# A minibinder along the edge of a crystallin domain

A histidine sits midway along an exposed strand of the target, a Streptomyces killer toxin-like beta/gamma crystallin domain-containing protein from Catenulispora. The starting design, a 65-residue minibinder, laid its own last strand beside it. All structures and effects described here were computed, and none came from experiment.

Target: MKRTARLAGMLLASGGLLVISPVATQAATRTATTGVVTPAVTRHCASNEVELYTASTNVHTCLLGGYAHSVNFYECNFDWVNTGNNWVAFTWGVNNYSSYQPGMAPWTTWSIGQPVCIGRIDIDT

Starting binder: MINLEKVIKFLVDYFKVEEEDIKGSFEVKDEGKKQYLYVFAPAKGYSFDIIYDKETKKYDIFRII

A model of the two together, with the target as the first chain:
Amino acid sequence: MKRTARLAGMLLASGGLLVISPVATQAATRTATTGVVTPAVTRHCASNEVELYTASTNVHTCLLGGYAHSVNFYECNFDWVNTGNNWVAFTWGVNNYSSYQPGMAPWTTWSIGQPVCIGRIDIDT
Amino acid sequence: MINLEKVIKFLVDYFKVEEEDIKGSFEVKDEGKKQYLYVFAPAKGYSFDIIYDKETKKYDIFRII
Repeated sequence: MKRTARLAGMLLASGGLLVISPVATQAATRTATTGVVTPAVTRHCASNEVELYTASTNVHTCLLGGYAHSVNFYECNFDWVNTGNNWVAFTWGVNNYSSYQPGMAPWTTWSIGQPVCIGRIDIDT
Repeated sequence: MINLEKVIKFLVDYFKVEEEDIKGSFEVKDEGKKQYLYVFAPAKGYSFDIIYDKETKKYDIFRII
């Protein structure tokens, strides 16, 4: 069973998880509108999940989305964030959590070109 | 092939979960070029999808929160 075809009864299953064609869900190229260059990334989490990726370990962190809530995350070593089908805002920093990324639209990839810490994450539809 | 012992050790060490908290059938599903394992750690609220590519011998590790 492919990750993107996983249809968790809670998250993905029919859906919810997933998603579906793996290639149909990504914006392969996009010009950054906030001064951050948006690299082309391939997501592996379900479309309704926020994806945080750690390149050094090839770990994909998938955060449930699809409703308004906040996560007190406070973890480090993330190379990029992709919002999936969510609006996402968060605190961040290279070695702290003191910067703020205002809400990003669905299907937005965010990176500063190096690993960061991500603090509180606000997810909305 | 998925090495179950090494995968569990990675989950314990990397995500700081207790080995005894890792639950699931531990059945590796073999689907041609890839193998799949699904486990979870209820005390942390984590689910894990592990996908192994037989050709490249690489793992993709998913933590679902």

Binder residues 59 to 65 paired through their backbone with the target strand from Asn58 to Leu64. Phe10, Tyr14 and Phe15, on the binder's first helix, covered target Val59. Every substitution below was made in the binder, and each mutant was built on the running best and compared with it.

## The paired strands

Phe62Pro/Ile64Val ranked far worse than the start. Binder Phe62 had rested on target His44 and His60, and Ile64 on target Arg3 and Arg6, but the mutant had no reliable placement. Proline removes both the aromatic ring and a backbone NH, and may have distorted the strand.

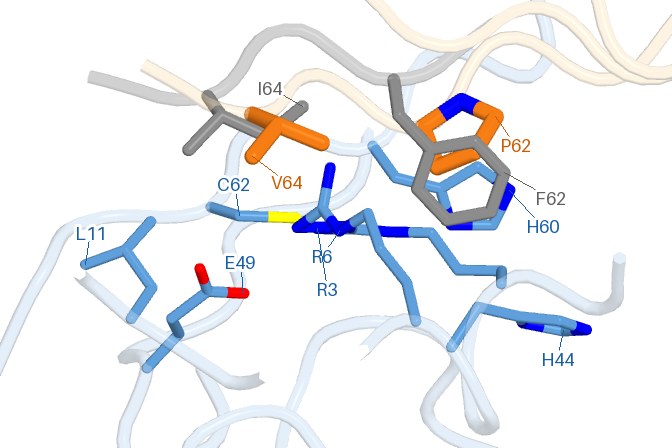
Phe62Pro/Ile64Val laid onto the earlier pose near target Arg3, Arg6, His44 and His60, with old side chains gray, new ones orange and target residues blue. In every panel, a dashed line is a polar contact in that particular model; a bond that most other predictions lack is treated as absent in the text.

Arg63Gln/Ile65Phe was predicted to be strongly deleterious. Binder Arg63 had hydrogen-bonded to target Thr61 and formed a salt bridge with target Glu75, while Ile65 lay against target Leu63. No dependable pose emerged, possibly because neutral glutamine cannot supply that charge pair.

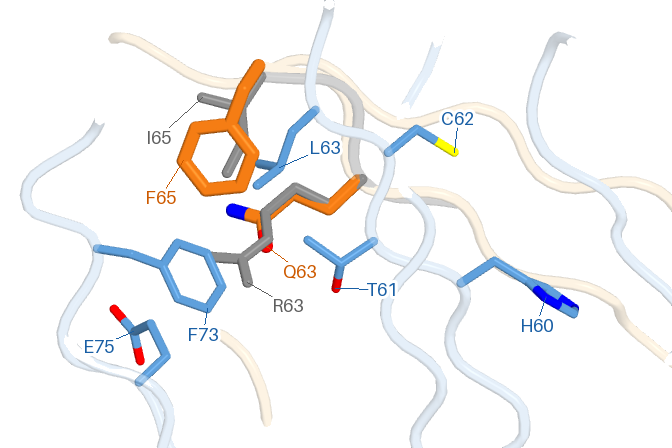
Arg63Gln/Ile65Phe beside target Thr61, Leu63, Phe73 and Glu75.

With Tyr46His/Arg63Asn, the modelled interaction became much weaker, and the binder's position was uncertain. Binder Tyr46 had only grazed target Glu75, so replacing Arg63 with a short, uncharged residue seemed the likelier cause.

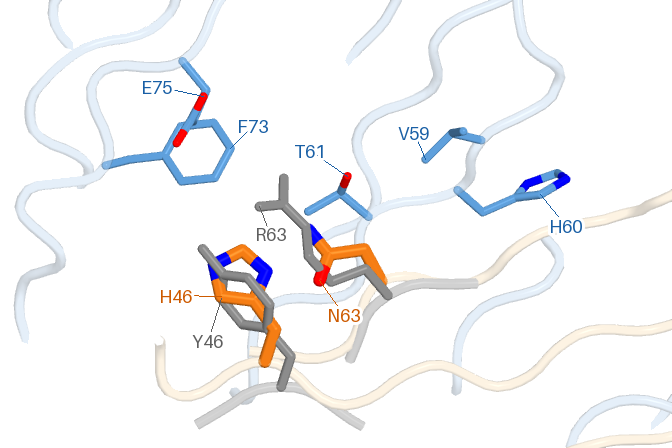
Tyr46His/Arg63Asn near target Thr61, Phe73 and Glu75.

Asp60Asn/Arg63Lys ranked much worse and could not be placed with confidence. Binder Asp60 had hydrogen-bonded to target Asn58 and His60. Lysine preserved the charge at 63, so arginine's broad, hydrogen-bonding guanidinium group may have mattered, although the change at 60 could also have been responsible.

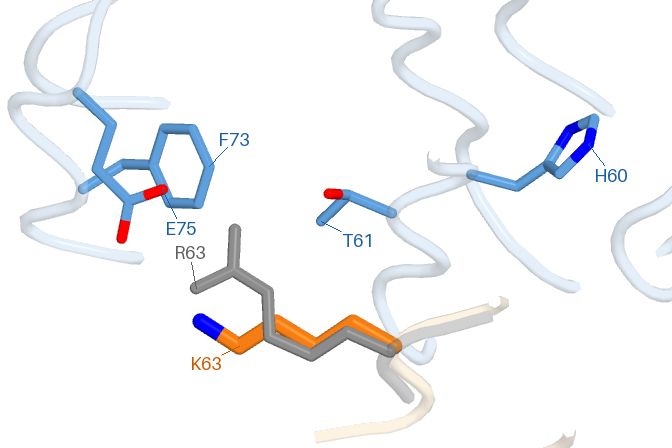
Arg63Lys laid onto the earlier pose beside target Thr61, Phe73 and Glu75.

For Asp60Glu/Ile65Leu, the modelled interaction got stronger, and this mutant became the running best. In a shifted pose, binder Glu60 gave up the bond to target Asn58 but both hydrogen-bonded to and lay against target His60. Leu65 repeated isoleucine's contacts, which pointed tentatively to the longer acid as the source of the gain.

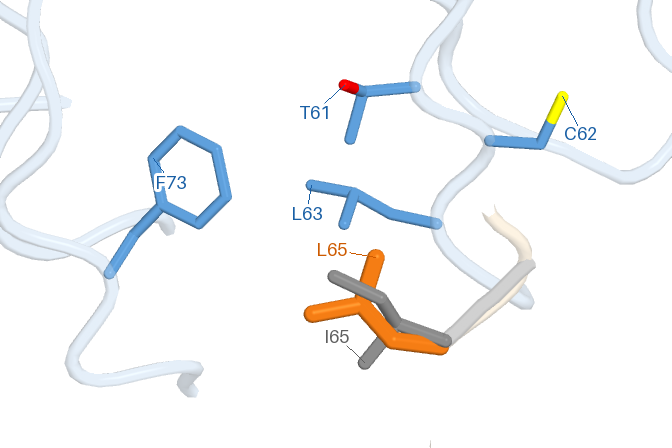
Ile65Leu beside target Thr61, Cys62, Leu63 and Phe73.

Asp49Glu/Ile61Val ranked better and was carried forward. By now binder position 49, on the third strand, had no stable partner with either acid. Val61 kept isoleucine's backbone bonds to target Asn58 and His60. The pose moved, but the contacts did not explain the improvement.

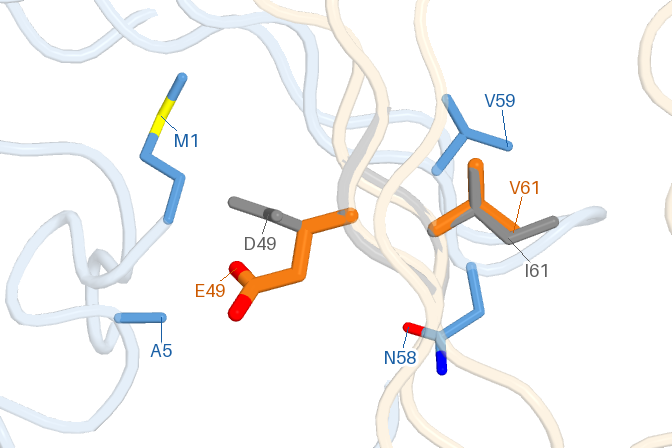
Asp49Glu/Ile61Val near target Met1, Ala5, Asn58 and Val59, with the old binder laid onto the new pose.

## The helix and the flanks of the strand

Phe10Met/Glu31Lys was predicted to be deleterious and was dropped. Binder Phe10 had covered target Val59, whereas methionine made no lasting contact. Position 31 lost a marginal touch with target Lys2, and binder Ile64 left target Arg3. A rigid ring probably suited the hydrophobic valine better than a flexible chain did.

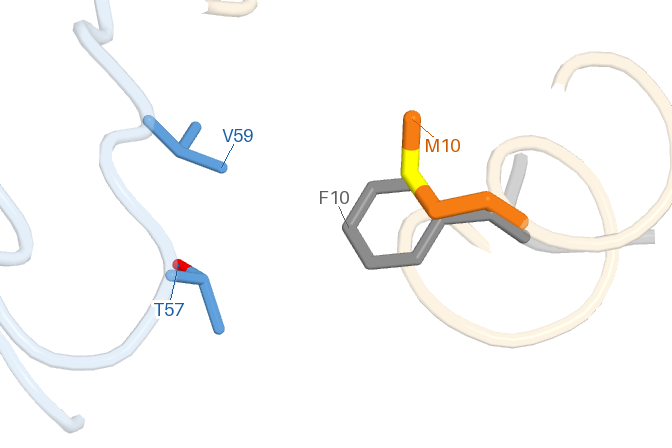
Phe10Met beside target Thr57 and Val59.

Ile64Tyr/Leu65Ile strengthened the modelled interaction and became the running best. Binder Ile64 had touched target Arg3 and Leu64; Tyr64 instead hydrogen-bonded to target Arg43 and lay against target Glu49 and Cys62. The restored Ile65 added packing on target Thr61. As the pose shifted, binder Glu49 formed a salt bridge with target Arg43, and binder Glu60 reached target Val41 and the backbone of Thr42. Tyrosine's ring and hydroxyl plausibly helped organize this loop.

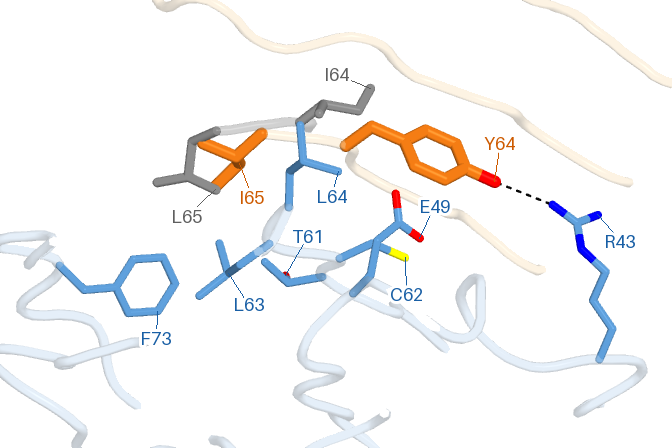
Ile64Tyr/Leu65Ile among target Arg43, Glu49, Thr61, Cys62 and Leu63.

Phe10Glu/Ile51Tyr/Glu60Asp ranked far worse. Binder Glu10 lost the packing on target Thr57 and Val59, and Asp60 bonded to target Asn58 and His60 without reaching Val41 or Thr42. Tyr51 leaned on target Arg43, which isoleucine had only brushed, but that arginine lost its bonds to binder Glu49 and Tyr64. Any of the substitutions could have contributed.

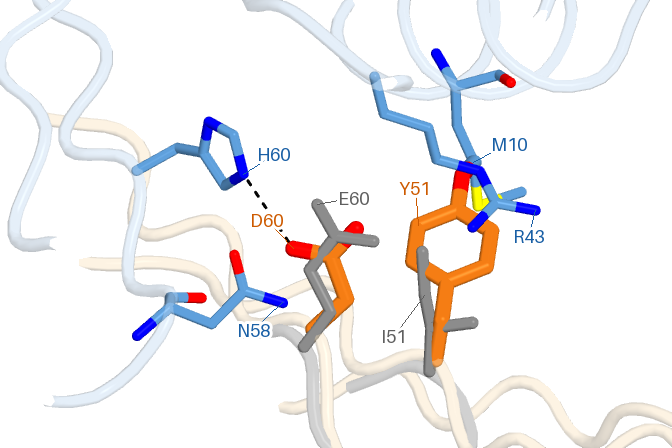
Ile51Tyr and Glu60Asp near target Arg43, Asn58 and His60, with the old binder laid onto the new pose.

Glu49Asp/Tyr64Arg weakened the modelled interaction sharply. Binder Arg64 formed a salt bridge with target Glu49 and still touched target Cys62, but neither new residue held target Arg43. Binder Glu60 also let go of target Val41 and Thr42. The new charge pair apparently could not make up for the loop contacts.

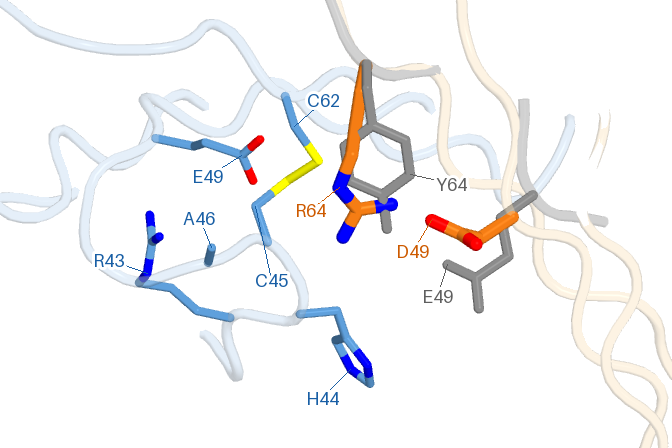
Glu49Asp/Tyr64Arg near target Arg43, Glu49 and Cys62.

## The loop from target Ala40 to His44

Asn3Asp/Glu18Asp/Lys58Glu was predicted to be neutral, leaving the running best unchanged. Binder loop positions 3 and 18 had no steady partner before or after. Glu58 gained a hydrogen bond to the backbone of target Ala40, where lysine had made no regular contact, without evident net benefit.

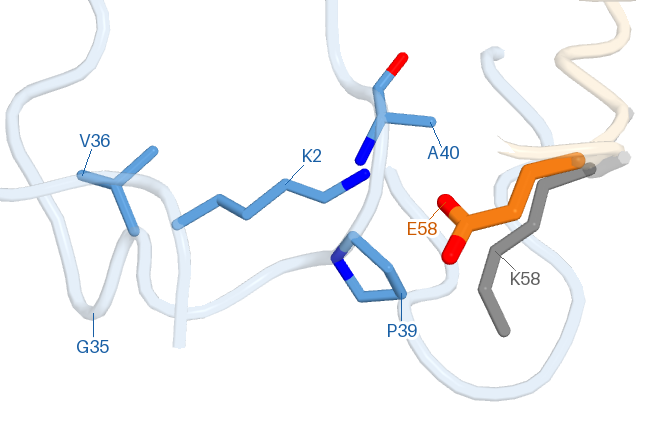
Lys58Glu near target Pro39 and Ala40.

Glu60Asn/Val61Ile ranked worse. Binder Ile61 matched valine's backbone bonds and packing on target Val59. Asn60 bonded to target Asn58 and His60 but fell short of Val41 and Thr42, and target Arg43 parted from binder Glu49 and Phe62. Because aspartate had shown the same pattern, reach seemed important at 60.

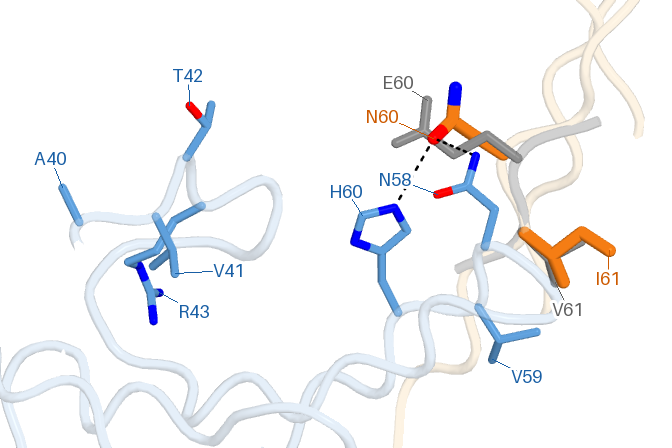
Glu60Asn/Val61Ile beside target Val41, Thr42, Arg43, Asn58, Val59 and His60.

Under Glu49Asp/Ile51Leu, the modelled interaction got weaker. Binder Asp49 lost the salt bridge to target Arg43, Leu51 lost isoleucine's faint touch there, and Glu60 slipped off target Val41 and Thr42. Aspartate was probably too short to hold the arginine.

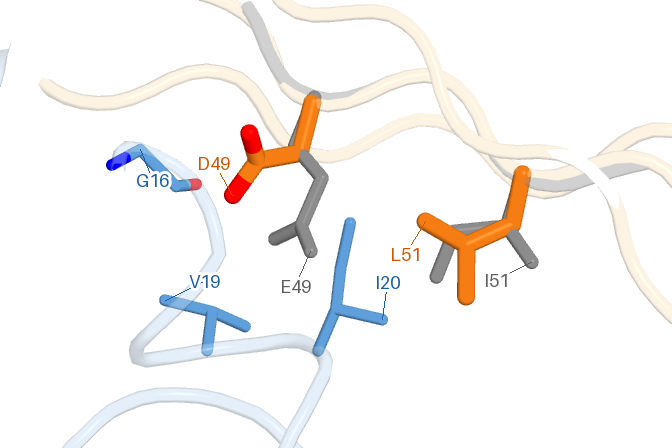
Glu49Asp/Ile51Leu near target Gly16, Val19 and Ile20, with the old binder laid onto the new pose.

Tyr59Ser/Ile65Trp was predicted to be highly deleterious. Binder Ser59 retained the backbone bond to target Asn58. Trp65 kept the strand pairing and target Leu63, and exchanged target Thr61 for Val71 and Phe73. However, the pose shifted, and binder Glu49 and Glu60 lost loop contacts. The bulky indole may have levered the binder aside, though the missing Tyr59 ring could also have mattered.

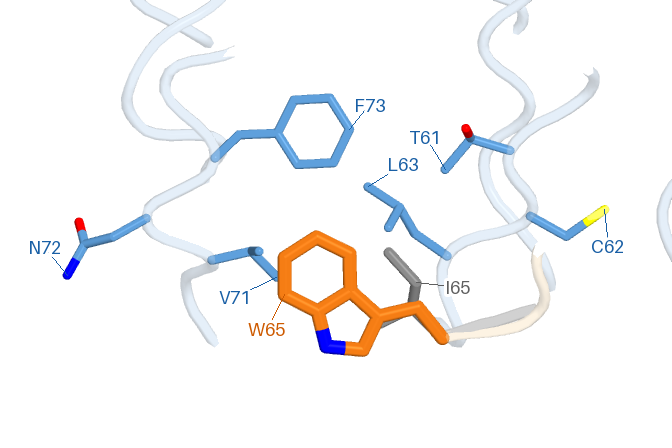
Ile65Trp beside target Thr61, Leu63, Val71 and Phe73.

Glu60Arg/Phe62Tyr ranked much worse. Binder Arg60 kept target Asn58 and His60 but not Val41 or Thr42, so length alone appeared insufficient. Tyr62 gained a hydrogen bond to target His44, yet target Arg43 lost its contacts with binder positions 49, 62 and 64. A positive charge near that arginine may have been unfavorable.

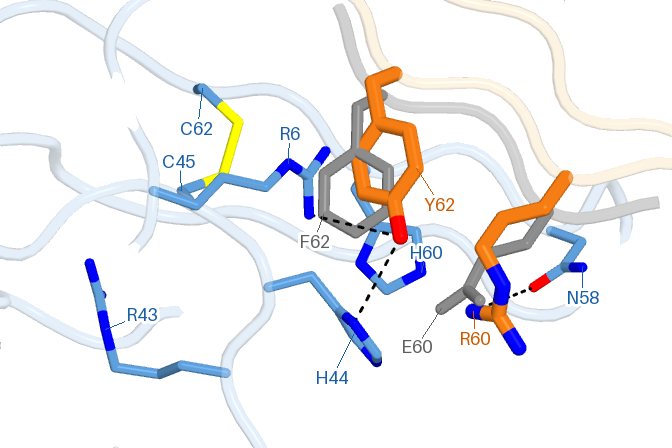
Glu60Arg/Phe62Tyr among target Arg43, His44, Asn58 and His60.

## The strand and the binder behind it

Glu60Thr/Arg63Glu greatly weakened the modelled interaction and left no trustworthy pose. Binder Thr60 was presumably too short for the target loop, and Glu63 put a negative charge where arginine had paired with target Glu75, probably causing repulsion.

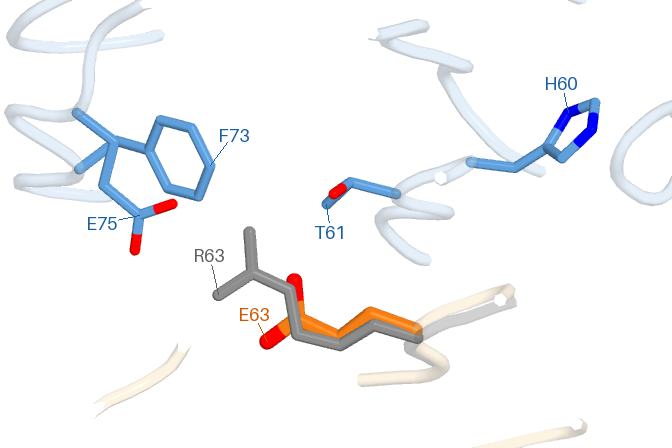
Arg63Glu laid onto the earlier pose beside target Thr61, Phe73 and Glu75.

Phe15Val/Tyr64Asp came out far worse in the ranking. Binder Val15 no longer reached target Val59. Asp64 traded tyrosine's contacts for a salt bridge with target Arg6 and sat close to the like-charged target Glu49. Binder Glu49 and Glu60 also lost loop contacts, so both the helix and the strand may have suffered.

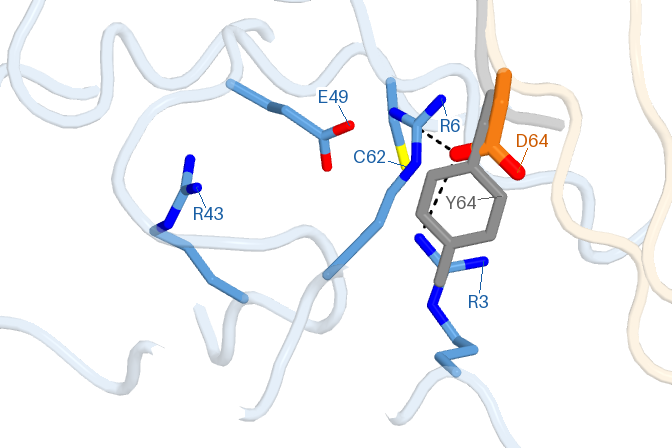
Tyr64Asp near target Arg6, Arg43, Glu49 and Cys62.

Glu18Pro/Val39Ala/Ala41Ser was predicted to be beneficial and was kept. None of these binder positions, in a loop and the second strand, touched the target steadily before or after. The pose shifted, perhaps through a change within the binder's fold, but the contacts offered no explanation.

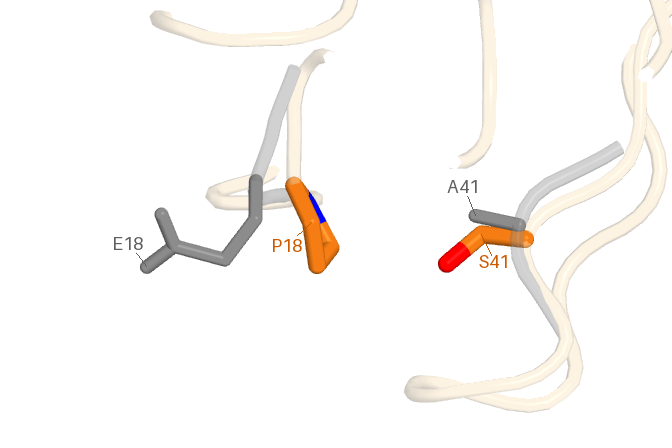
Glu18Pro and Ala41Ser, with the old binder laid onto the new pose and no target residue close enough to be drawn.

## What the target wants

That last mutant was the best overall, ranking far better than the start with a confidently predicted interface. It carried Glu18Pro, Val39Ala, Ala41Ser, Asp49Glu, Asp60Glu, Ile61Val and Ile64Tyr.

Final binder: MINLEKVIKFLVDYFKVPEEDIKGSFEVKDEGKKQYLYAFSPAKGYSFEIIYDKETKKYEVFRYI

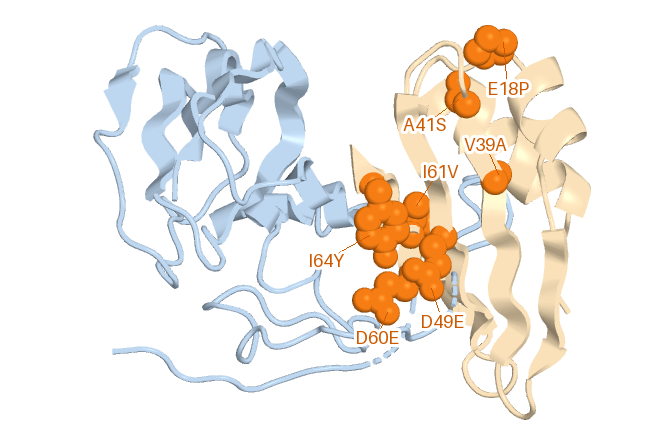
The final complex, with the target pale blue, the binder pale orange and side chains that differ from the start as orange spheres.

The predictions favored an unbroken binder strand paired with target residues 58 to 64, with valine at 61 and a medium-sized aliphatic side chain at 65. They favored arginine at binder 63, facing target Thr61 and Glu75; every mutant that replaced it lacked a reliable pose. Aromatic rings at binder 10, 14 and 15 covered target Val59.

On the loop side, they favored glutamate at binder 60, spanning target His60 and Thr42, and glutamate at 49, phenylalanine at 62 and tyrosine at 64 around target Arg43. Substitutions always came in groups, so these individual preferences remain inferences. The features to avoid appeared to be proline in the pairing strand, shorter side chains at 49 or 60, arginine at 60, charged residues at 64, large aromatics at 65 and loss of the helix rings. New contacts elsewhere did not pay off in the predictions when they came at the expense of the target's Val41 to Arg43 loop.